# Nanobody contacts with a Xanthomonadales DUF4224 protein

The site on this DUF4224 domain-containing protein from Xanthomonadales posed a problem of mixed chemistry. Its helices and loops set hydrophobic side chains among acidic and basic ones, so a binder had to cover nonpolar surface without leaving buried polar groups unpartnered.

Target sequence: MSIALTREEIADLTRCKLKAGQCAFLRKNGIRHYVDAHGWPVVTRAAVEGDHDQAQAPMRWKSNKAA

Starting nanobody (VHH): QVQLQESGGGLVQAGGSLRLSCAASGSDVRILYMGWYRQAPGKEREFVAGILLRTSTSYADSVKGRFTISRDNAKNTVYLQMNSLKPEDTAVYYCAVRVLLLDPSISPRDRMKDYWGQGTQVTVSS

The predicted pose of the binder on its target:
């Protein structure tokens, strides 16, 4: 759950409630994502926050889930 | 493209409270993340609290239970309510935001940008 954005968070990010619009927004804006078996996008928190990369120092956080 | 206005710092006695504010302004942006970081003299800047999108909050262990981050989405403003302040909370507090630039003339790989505030001093006396 916490590794990936929730469905509500993806709807907030994209301002779209349906999978086609969500995926179009993510492609248009270069946001890394995967598509599940039913066509819904899956977006990791790293794709938005960059929790893996020291170059993301301003947004650096400690994720208990990454442990 | 994005301007940050921080306020609310100051001097307070231990056990007291302060509320920091940071307003983000700009057109054609979507705010992905807003957060607070702090830097005490002689130390590295450290994460304090953040809010991803509209609802997902996180806190450094040293402030959990004492600090609360919140966001007014209509004003694109993040707040940090700091209660039960201790002298070790003394630092310059920086607002940081990550935005998605929605301008179609910008290459998709360049649309995520980070902005930092100028910092506001918080001093907690014993």
């Amino acid at each position: 759950m916490s590794i990936a954005l929730t469905r509500e968070e993806i709807a907030d990010l994209t301002r779209c409630k349906l999978k086609a619009g969500q995926c179009a927004f993510l492609r248009k804006n270069g946001i890394r994502h995967y598509v599940d078996a039913h066509g819904w996008p899956v977006v990791t928190r790293a794709a938005v926050e960059g929790d893996h990369d020291q170059a993301q120092a301003p947004m650096r956080w400690k994720s208990n889930k990454a442990a | 493209q994005v301007q940050l206005q921080e306020s609310g710092g100051g001097l307070v006695q231990a056990g007291g409270s302060l509320r920091l504010s940071c307003a983000a302004s700009g057109s054609d942006v979507r705010i992905l993340y807003m957060g607070w970081y702090r830097q005490a003299p002689g130390k590295e800047r450290e994460f304090v609290a953040g809010i991803l999108l509209r609802t997902s909050t996180s806190y450094a262990d040293s402030v959990k239970g004492r600090f609360t981050i919140s966001r007014d989405n209509a004003k694109n403003t993040v707040y940090l309510q700091m209660n039960s302040l201790k002298p070790e909370d003394t630092a310059v507090y920086y607002c940081a935001v990550r935005v998605l630039l929605l301008d179609p003339s910008i290459s998709p790989r360049d649309r995520m940008k980070d902005y930092w505030g100028q910092g506001t001093q918080v001093t907690v006396s014993s």

All structures and binding effects described here came from computation, not measurement. Residues are numbered sequentially along each chain, without an antibody numbering scheme. Each round edited the reference, meaning the best nanobody so far, and edits were carried forward only where stated.

## CDR3 and CDR2 against the target helices

Round 1 combined R98T/M112Y in CDR3. Binder Arg98 had hydrogen-bonded to the backbone of target Val48 and Glu49 and rested against Met59, while binder Met112 lay on target Ile31. Computed binding went down. No reliable pose emerged, so the loss of arginine's backbone bonds was only a possible explanation.

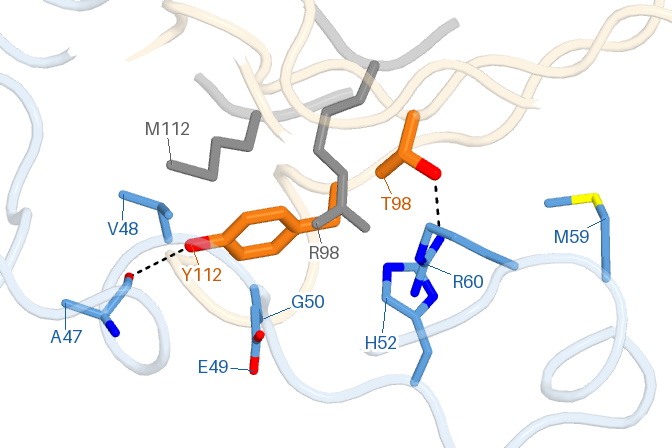
R98T/M112Y near target Val48, Glu49 and Met59, with old side chains in gray, new ones in orange and target residues in blue. Each close-up shows one of several predicted models, with close polar atoms joined by dashes; the description keeps to bonds found in a majority of the models.

Round 2 made L53N/R111S. In CDR2, Leu53 had touched target Glu9 and Leu13; in CDR3, Arg111 had hydrogen-bonded to target Asn29 and the backbone of Lys28. The variant was predicted to bind far worse and could not be placed with confidence. It may have lost both nonpolar packing and hydrogen bonds, but the two costs could not be separated.

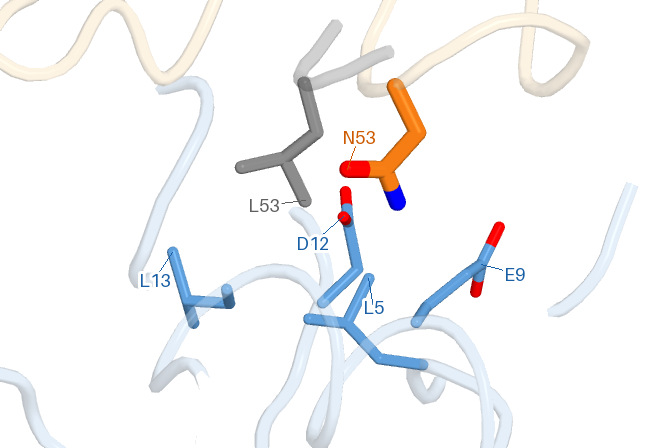
L53N beside target Leu5, Glu9, Asp12 and Leu13.

Round 3 introduced P104D/M112Q in CDR3, where Pro104 had no lasting target contact and Met112 touched target Ile31. The modelled interaction got stronger, and both edits entered the reference. Asp104 formed a salt bridge with target Lys28 and Gln112 hydrogen-bonded to the backbone of target Ala47, although framework Trp116 left target Pro58. Either new polar contact could have supplied the gain.

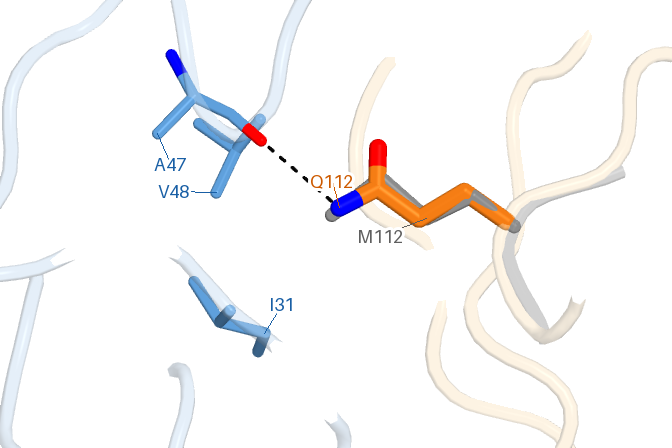
M112Q with target Ile31, Ala47 and Val48.

Round 4 tested S56Y at a CDR2 serine that hydrogen-bonded to target Arg45. Computed binding stayed about level, and serine was retained. The tyrosine lay against Arg45 instead, apparently trading a hydrogen bond for packing of similar worth.

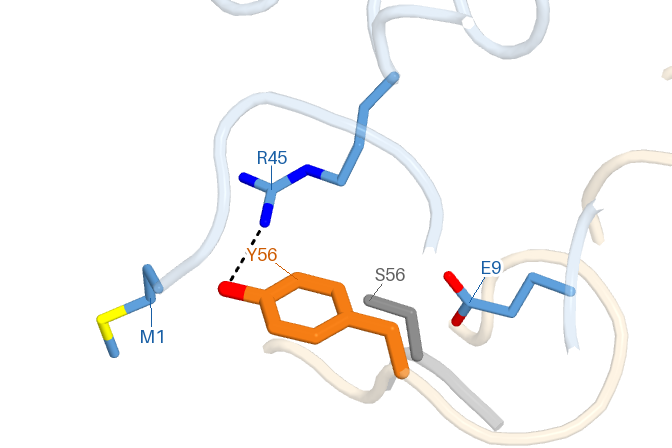
S56Y near target Met1, Glu9 and Arg45.

Round 5 paired L32F/R54D. Leu32 in CDR1 had contacted target Val48, and Arg54 in CDR2 had formed a salt bridge with target Asp12. The pair was expected to reduce affinity greatly. There was no dependable pose to inspect, but an aspartate facing Asp12 would plausibly be repelled, and phenylalanine might have crowded Val48.

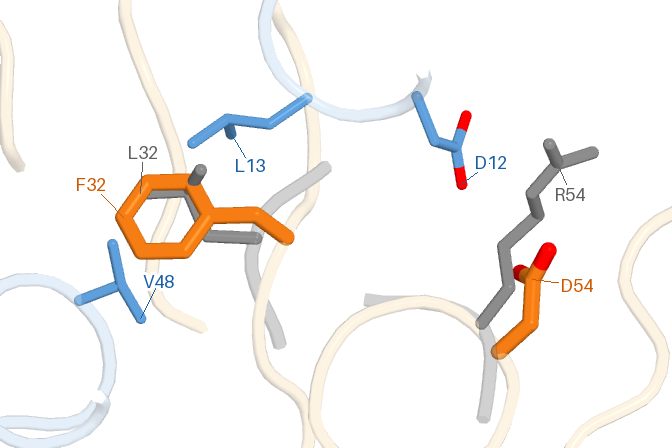
L32F/R54D with target Asp12, Leu13 and Val48.

## The base of CDR3 and the CDR1 surface

Round 6 made D114N at the base of CDR3, where aspartate had rested on target Met59. The result was a better predicted binder and became the reference. Asn114 touched target Met59 and Trp61, while binder Tyr37 gained packing with target Met59 and binder Arg98 with target Gly50. A neutral amide was probably easier than a carboxylate to accommodate beside these nonpolar groups.

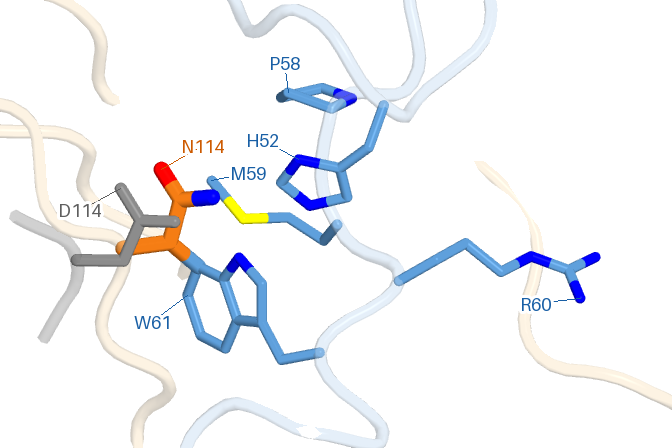
D114N among target Pro58, Met59, Arg60 and Trp61.

Round 7 applied R30D/S58T/R111H. Arg30 in CDR1 had hydrogen-bonded to the backbone of target Leu13 and leaned on Phe25 and the similarly charged Arg15. Ser58 in CDR2 had no regular partner, and binder Arg111 held target Lys28 and Asn29. Computed binding fell sharply. Asp30 made a salt bridge with Arg15, Thr58 stayed uninvolved, and His111 kept a bond to Asn29 but none to Lys28. The pose shifted, costing packing at target Asp12, Phe25 and Met59. The new charge pair evidently did not make up for the other changes.

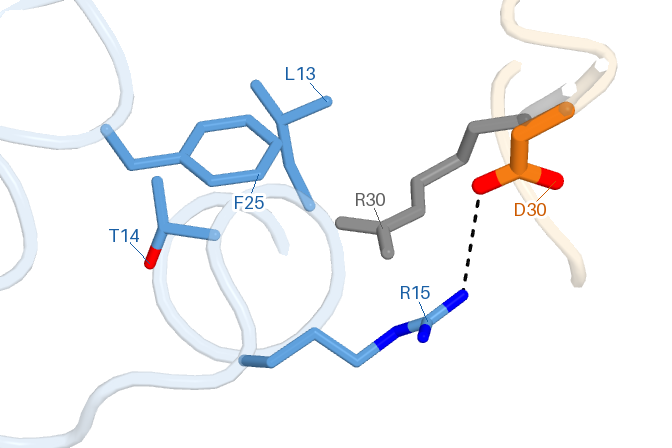
R30D beside target Leu13, Arg15 and Phe25.

Round 8 tried L32I/L102V, at leucines that contacted target Val48 from CDR1 and target Phe25 from CDR3, respectively. The modelled interaction got much weaker. Ile32 still met Val48, but in a shifted pose neither Val102 nor binder Arg30 held on to Phe25. Valine may have been too short to cover that ring, though the branching of isoleucine could also have contributed.

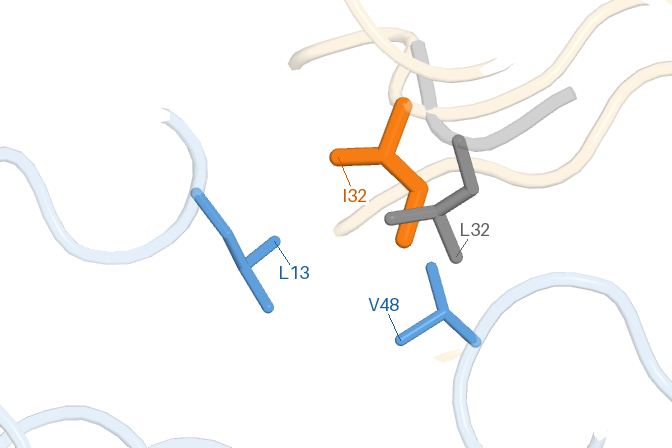
L32I with target Leu13 and Val48.

Round 9 changed CDR1 with D28G/V29I/Y33R. Of the old residues, only Tyr33 had a consistent contact, with target Met59. This design was predicted to bind better, and all three edits were carried forward. The pose moved, Arg33 hydrogen-bonded to the backbone of target Glu49, and binder Tyr37 lost its packing with Met59. Gly28 and Ile29 made no steady contact. The new bond was a plausible cause, but an effect on loop shape could not be excluded.

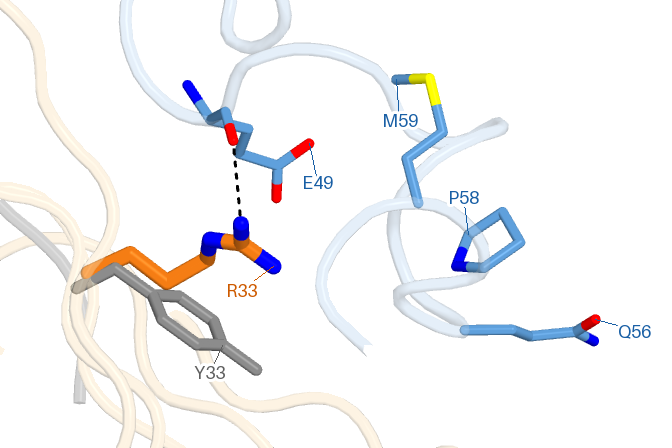
Y33R near target Glu49, Gln56, Pro58 and Met59.

## Polar contacts around target Asp12 and Asn29

Round 10 made R54K/S56T/S107P. Binder Arg54 had paired with target Asp12 and binder Ser56 with target Arg45, while Ser107 in CDR3 had no stable partner. Predicted affinity was essentially unchanged, so the reference stood. Lys54 preserved the salt bridge and Thr56 the bond to Arg45, and Pro107 remained uninvolved. Binder Thr55 and Thr56 also hydrogen-bonded to target Glu9, without evident net benefit.

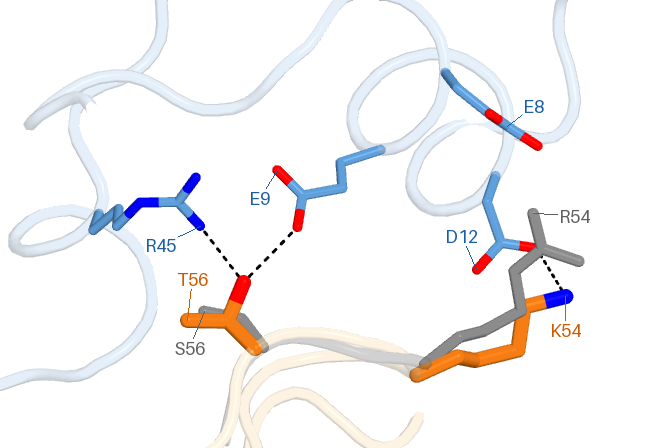
R54K/S56T facing target Glu8, Glu9, Asp12 and Arg45.

Round 11 tested R111G alone, at the arginine bonded to target Asn29 and the Lys28 backbone. The variant was a far poorer predicted binder. Glycine made no persistent contact, and binder Pro108 also came away from Asn29. The arginine probably anchored this stretch of CDR3, which glycine's flexibility may have loosened further.

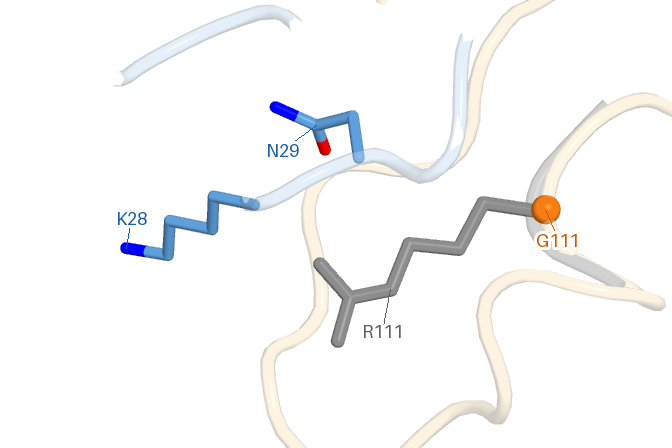
R111G with target Lys28 and Asn29.

Round 12 replaced that same arginine, with its bonds to target Lys28 and Asn29, through R111N. Computed binding went down. Asn111 hydrogen-bonded only to the backbone of Asn29, and binder Leu100 lost contact with target Ile31. A short neutral amide seemed an incomplete substitute for arginine's reach and charge.

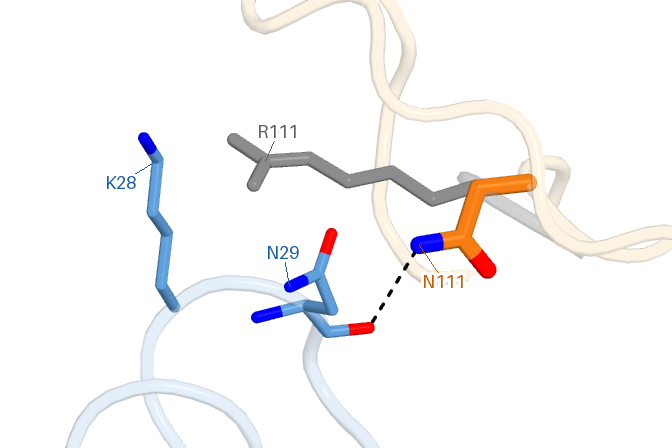
R111N with target Lys28 and Asn29.

Round 13 combined R30H/R111Y. Binder Arg30 had contacted target Leu13, Arg15 and Phe25, and binder Arg111 had bonded to target Lys28 and Asn29. The modelled interaction weakened greatly. His30 kept the backbone bond to Leu13 and packed there instead of on Arg15 and Phe25. Tyr111 found no steady partner, and binder Pro108 left Asn29. The resemblance to R111G suggested that position 111 bore much of the cost, although R30H was not tested alone.

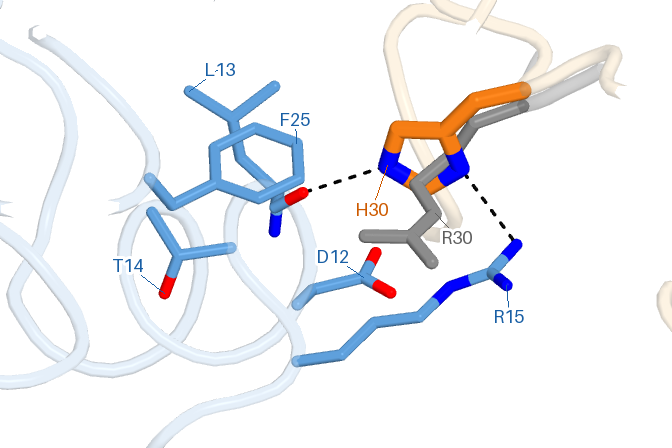
R30H near target Asp12, Leu13, Arg15 and Phe25.

## The patch around target Val48 and Glu49

Round 14 introduced L52F/D104E/R111D. Leu52 in CDR2 had lain against target Arg45, Val48 and Glu49. Binder Asp104 had formed the salt bridge to target Lys28, beside the bonds from binder Arg111. The design was predicted to bind much worse. In an altered pose, Phe52 exchanged Arg45 for target Leu5 and Glu9, Glu104 touched Lys28 without a salt bridge, and Asp111 only grazed target Asn29. Binder Arg33 gained a salt bridge to Glu49, but hydrogen bonds to Arg45 and Val48 disappeared. Charge reversal at position 111 was one likely cause among several.

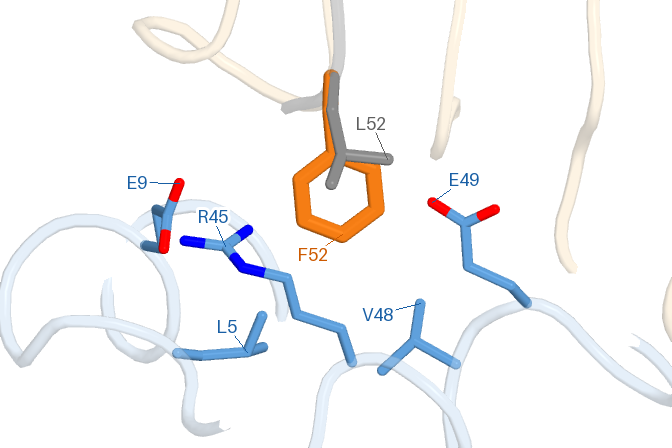
L52F near target Leu5, Glu9, Arg45, Val48 and Glu49, with the old binder superimposed on the new pose.

Round 15 applied S56T/Q112Y/N114G. Binder Ser56 had bonded to target Arg45 and binder Gln112 to the target Ala47 backbone, while binder Asn114 by then only brushed target Gln54. Computed binding dropped steeply. Thr56 and Tyr112 kept those hydrogen bonds, the tyrosine added contact with target Val48, and Gly114 skimmed target Pro58 and Met59. However, the pose shifted, separating binder Leu32 from Val48 and binder Leu53 from target Leu13, and breaking the bond from binder Arg98 to Val48. Tyrosine's bulk or glycine's flexibility may have disturbed the fit.

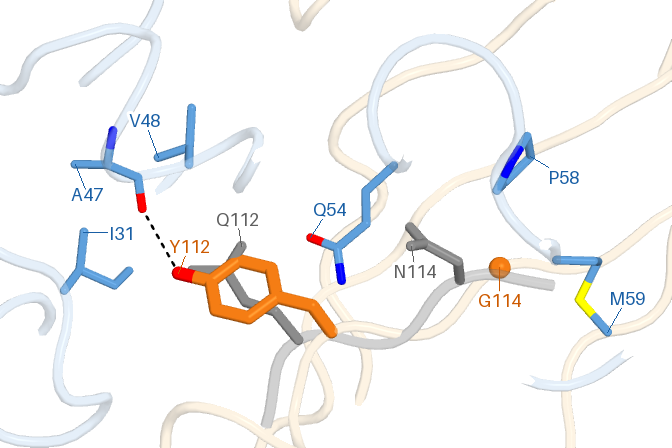
Q112Y/N114G with target Ile31, Ala47, Val48, Gln54, Pro58 and Met59.

## Basic side chains across the CDRs

Round 16 made R33H/R54K/R111K. These arginines had engaged, in order, the target's Glu49 backbone, its Asp12, and its Lys28 and Asn29. The modelled interaction was about as strong as before, and the reference was kept. His33 scarcely reached Glu49, Lys54 retained the salt bridge, and Lys111 hydrogen-bonded to Asn29 without holding Lys28. Unless the edits offset one another, a long cationic side chain at 111 mattered more than the Lys28 bond itself, and the bond from Arg33 was dispensable.

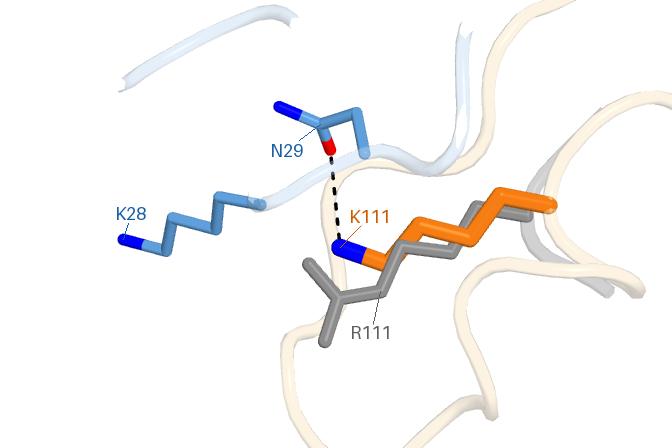
R111K with target Lys28 and Asn29.

Round 17 tested R30I, where arginine had bonded to the target Leu13 backbone and rested on target Arg15 and Phe25. Computed binding hardly moved, and the edit was not adopted. Isoleucine kept both packing contacts. Losing the hydrogen bond may have been balanced by removing a positive charge from beside Arg15.

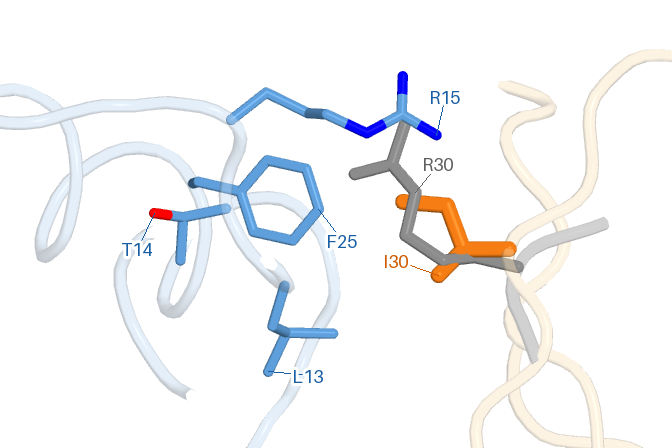
R30I beside target Leu13, Thr14, Arg15 and Phe25.

## The interface as a whole

The best design was the reference from round 9, carrying D28G/V29I/Y33R/P104D/M112Q/D114N. It was predicted to bind far better than the starting nanobody, with moderate confidence in its modelled interface.

Final sequence: QVQLQESGGGLVQAGGSLRLSCAASGSGIRILRMGWYRQAPGKEREFVAGILLRTSTSYADSVKGRFTISRDNAKNTVYLQMNSLKPEDTAVYYCAVRVLLLDDSISPRDRQKNYWGQGTQVTVSS

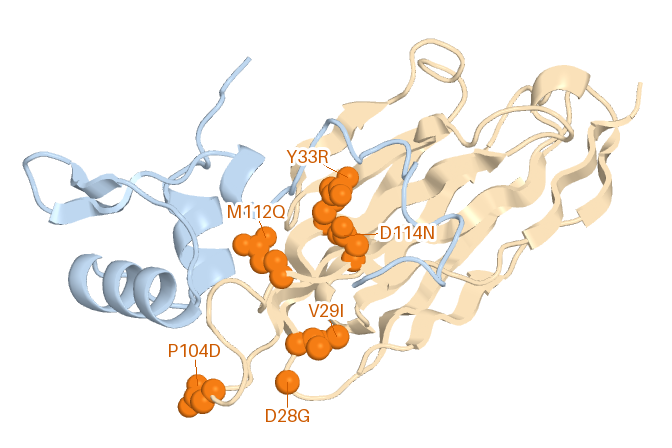
The whole final complex, with the target in pale blue, the binder in pale orange and side chains that differ from the start as orange spheres.

The predictions most clearly favored a long, positively charged hydrogen-bond donor at binder position 111, reaching target Asn29. That residue sat at the end of a helix, where exposed carbonyls could suit a cation. Arginine served, as lysine apparently did. The other favored polar contacts rested on combined edits: Asp104 facing target Lys28, Gln112 and Arg98 bonding to the target backbone at Ala47 and Val48, and arginine or lysine at 54 facing target Asp12. At binder position 114, a single edit favored neutral asparagine over aspartate.

Leucines supplied much of the modelled nonpolar contact: binder Leu32 and Leu52 at target Val48, binder Leu53 at target Leu5 and Leu13, and binder Leu100 and Leu102 at target Phe25. Binder position 30 accepted arginine or isoleucine, and position 56 accepted serine, tyrosine and probably threonine.

The predictions argued against short, aromatic or acidic residues at 111. Less decisively, because the edits came in groups, they disfavored an acid at 54, threonine at 98, tyrosine at 112 and replacement of the leucines at 32, 52, 53 and 102. An added salt bridge or hydrogen bond was no assurance of better computed binding, particularly when existing packing was lost along the way.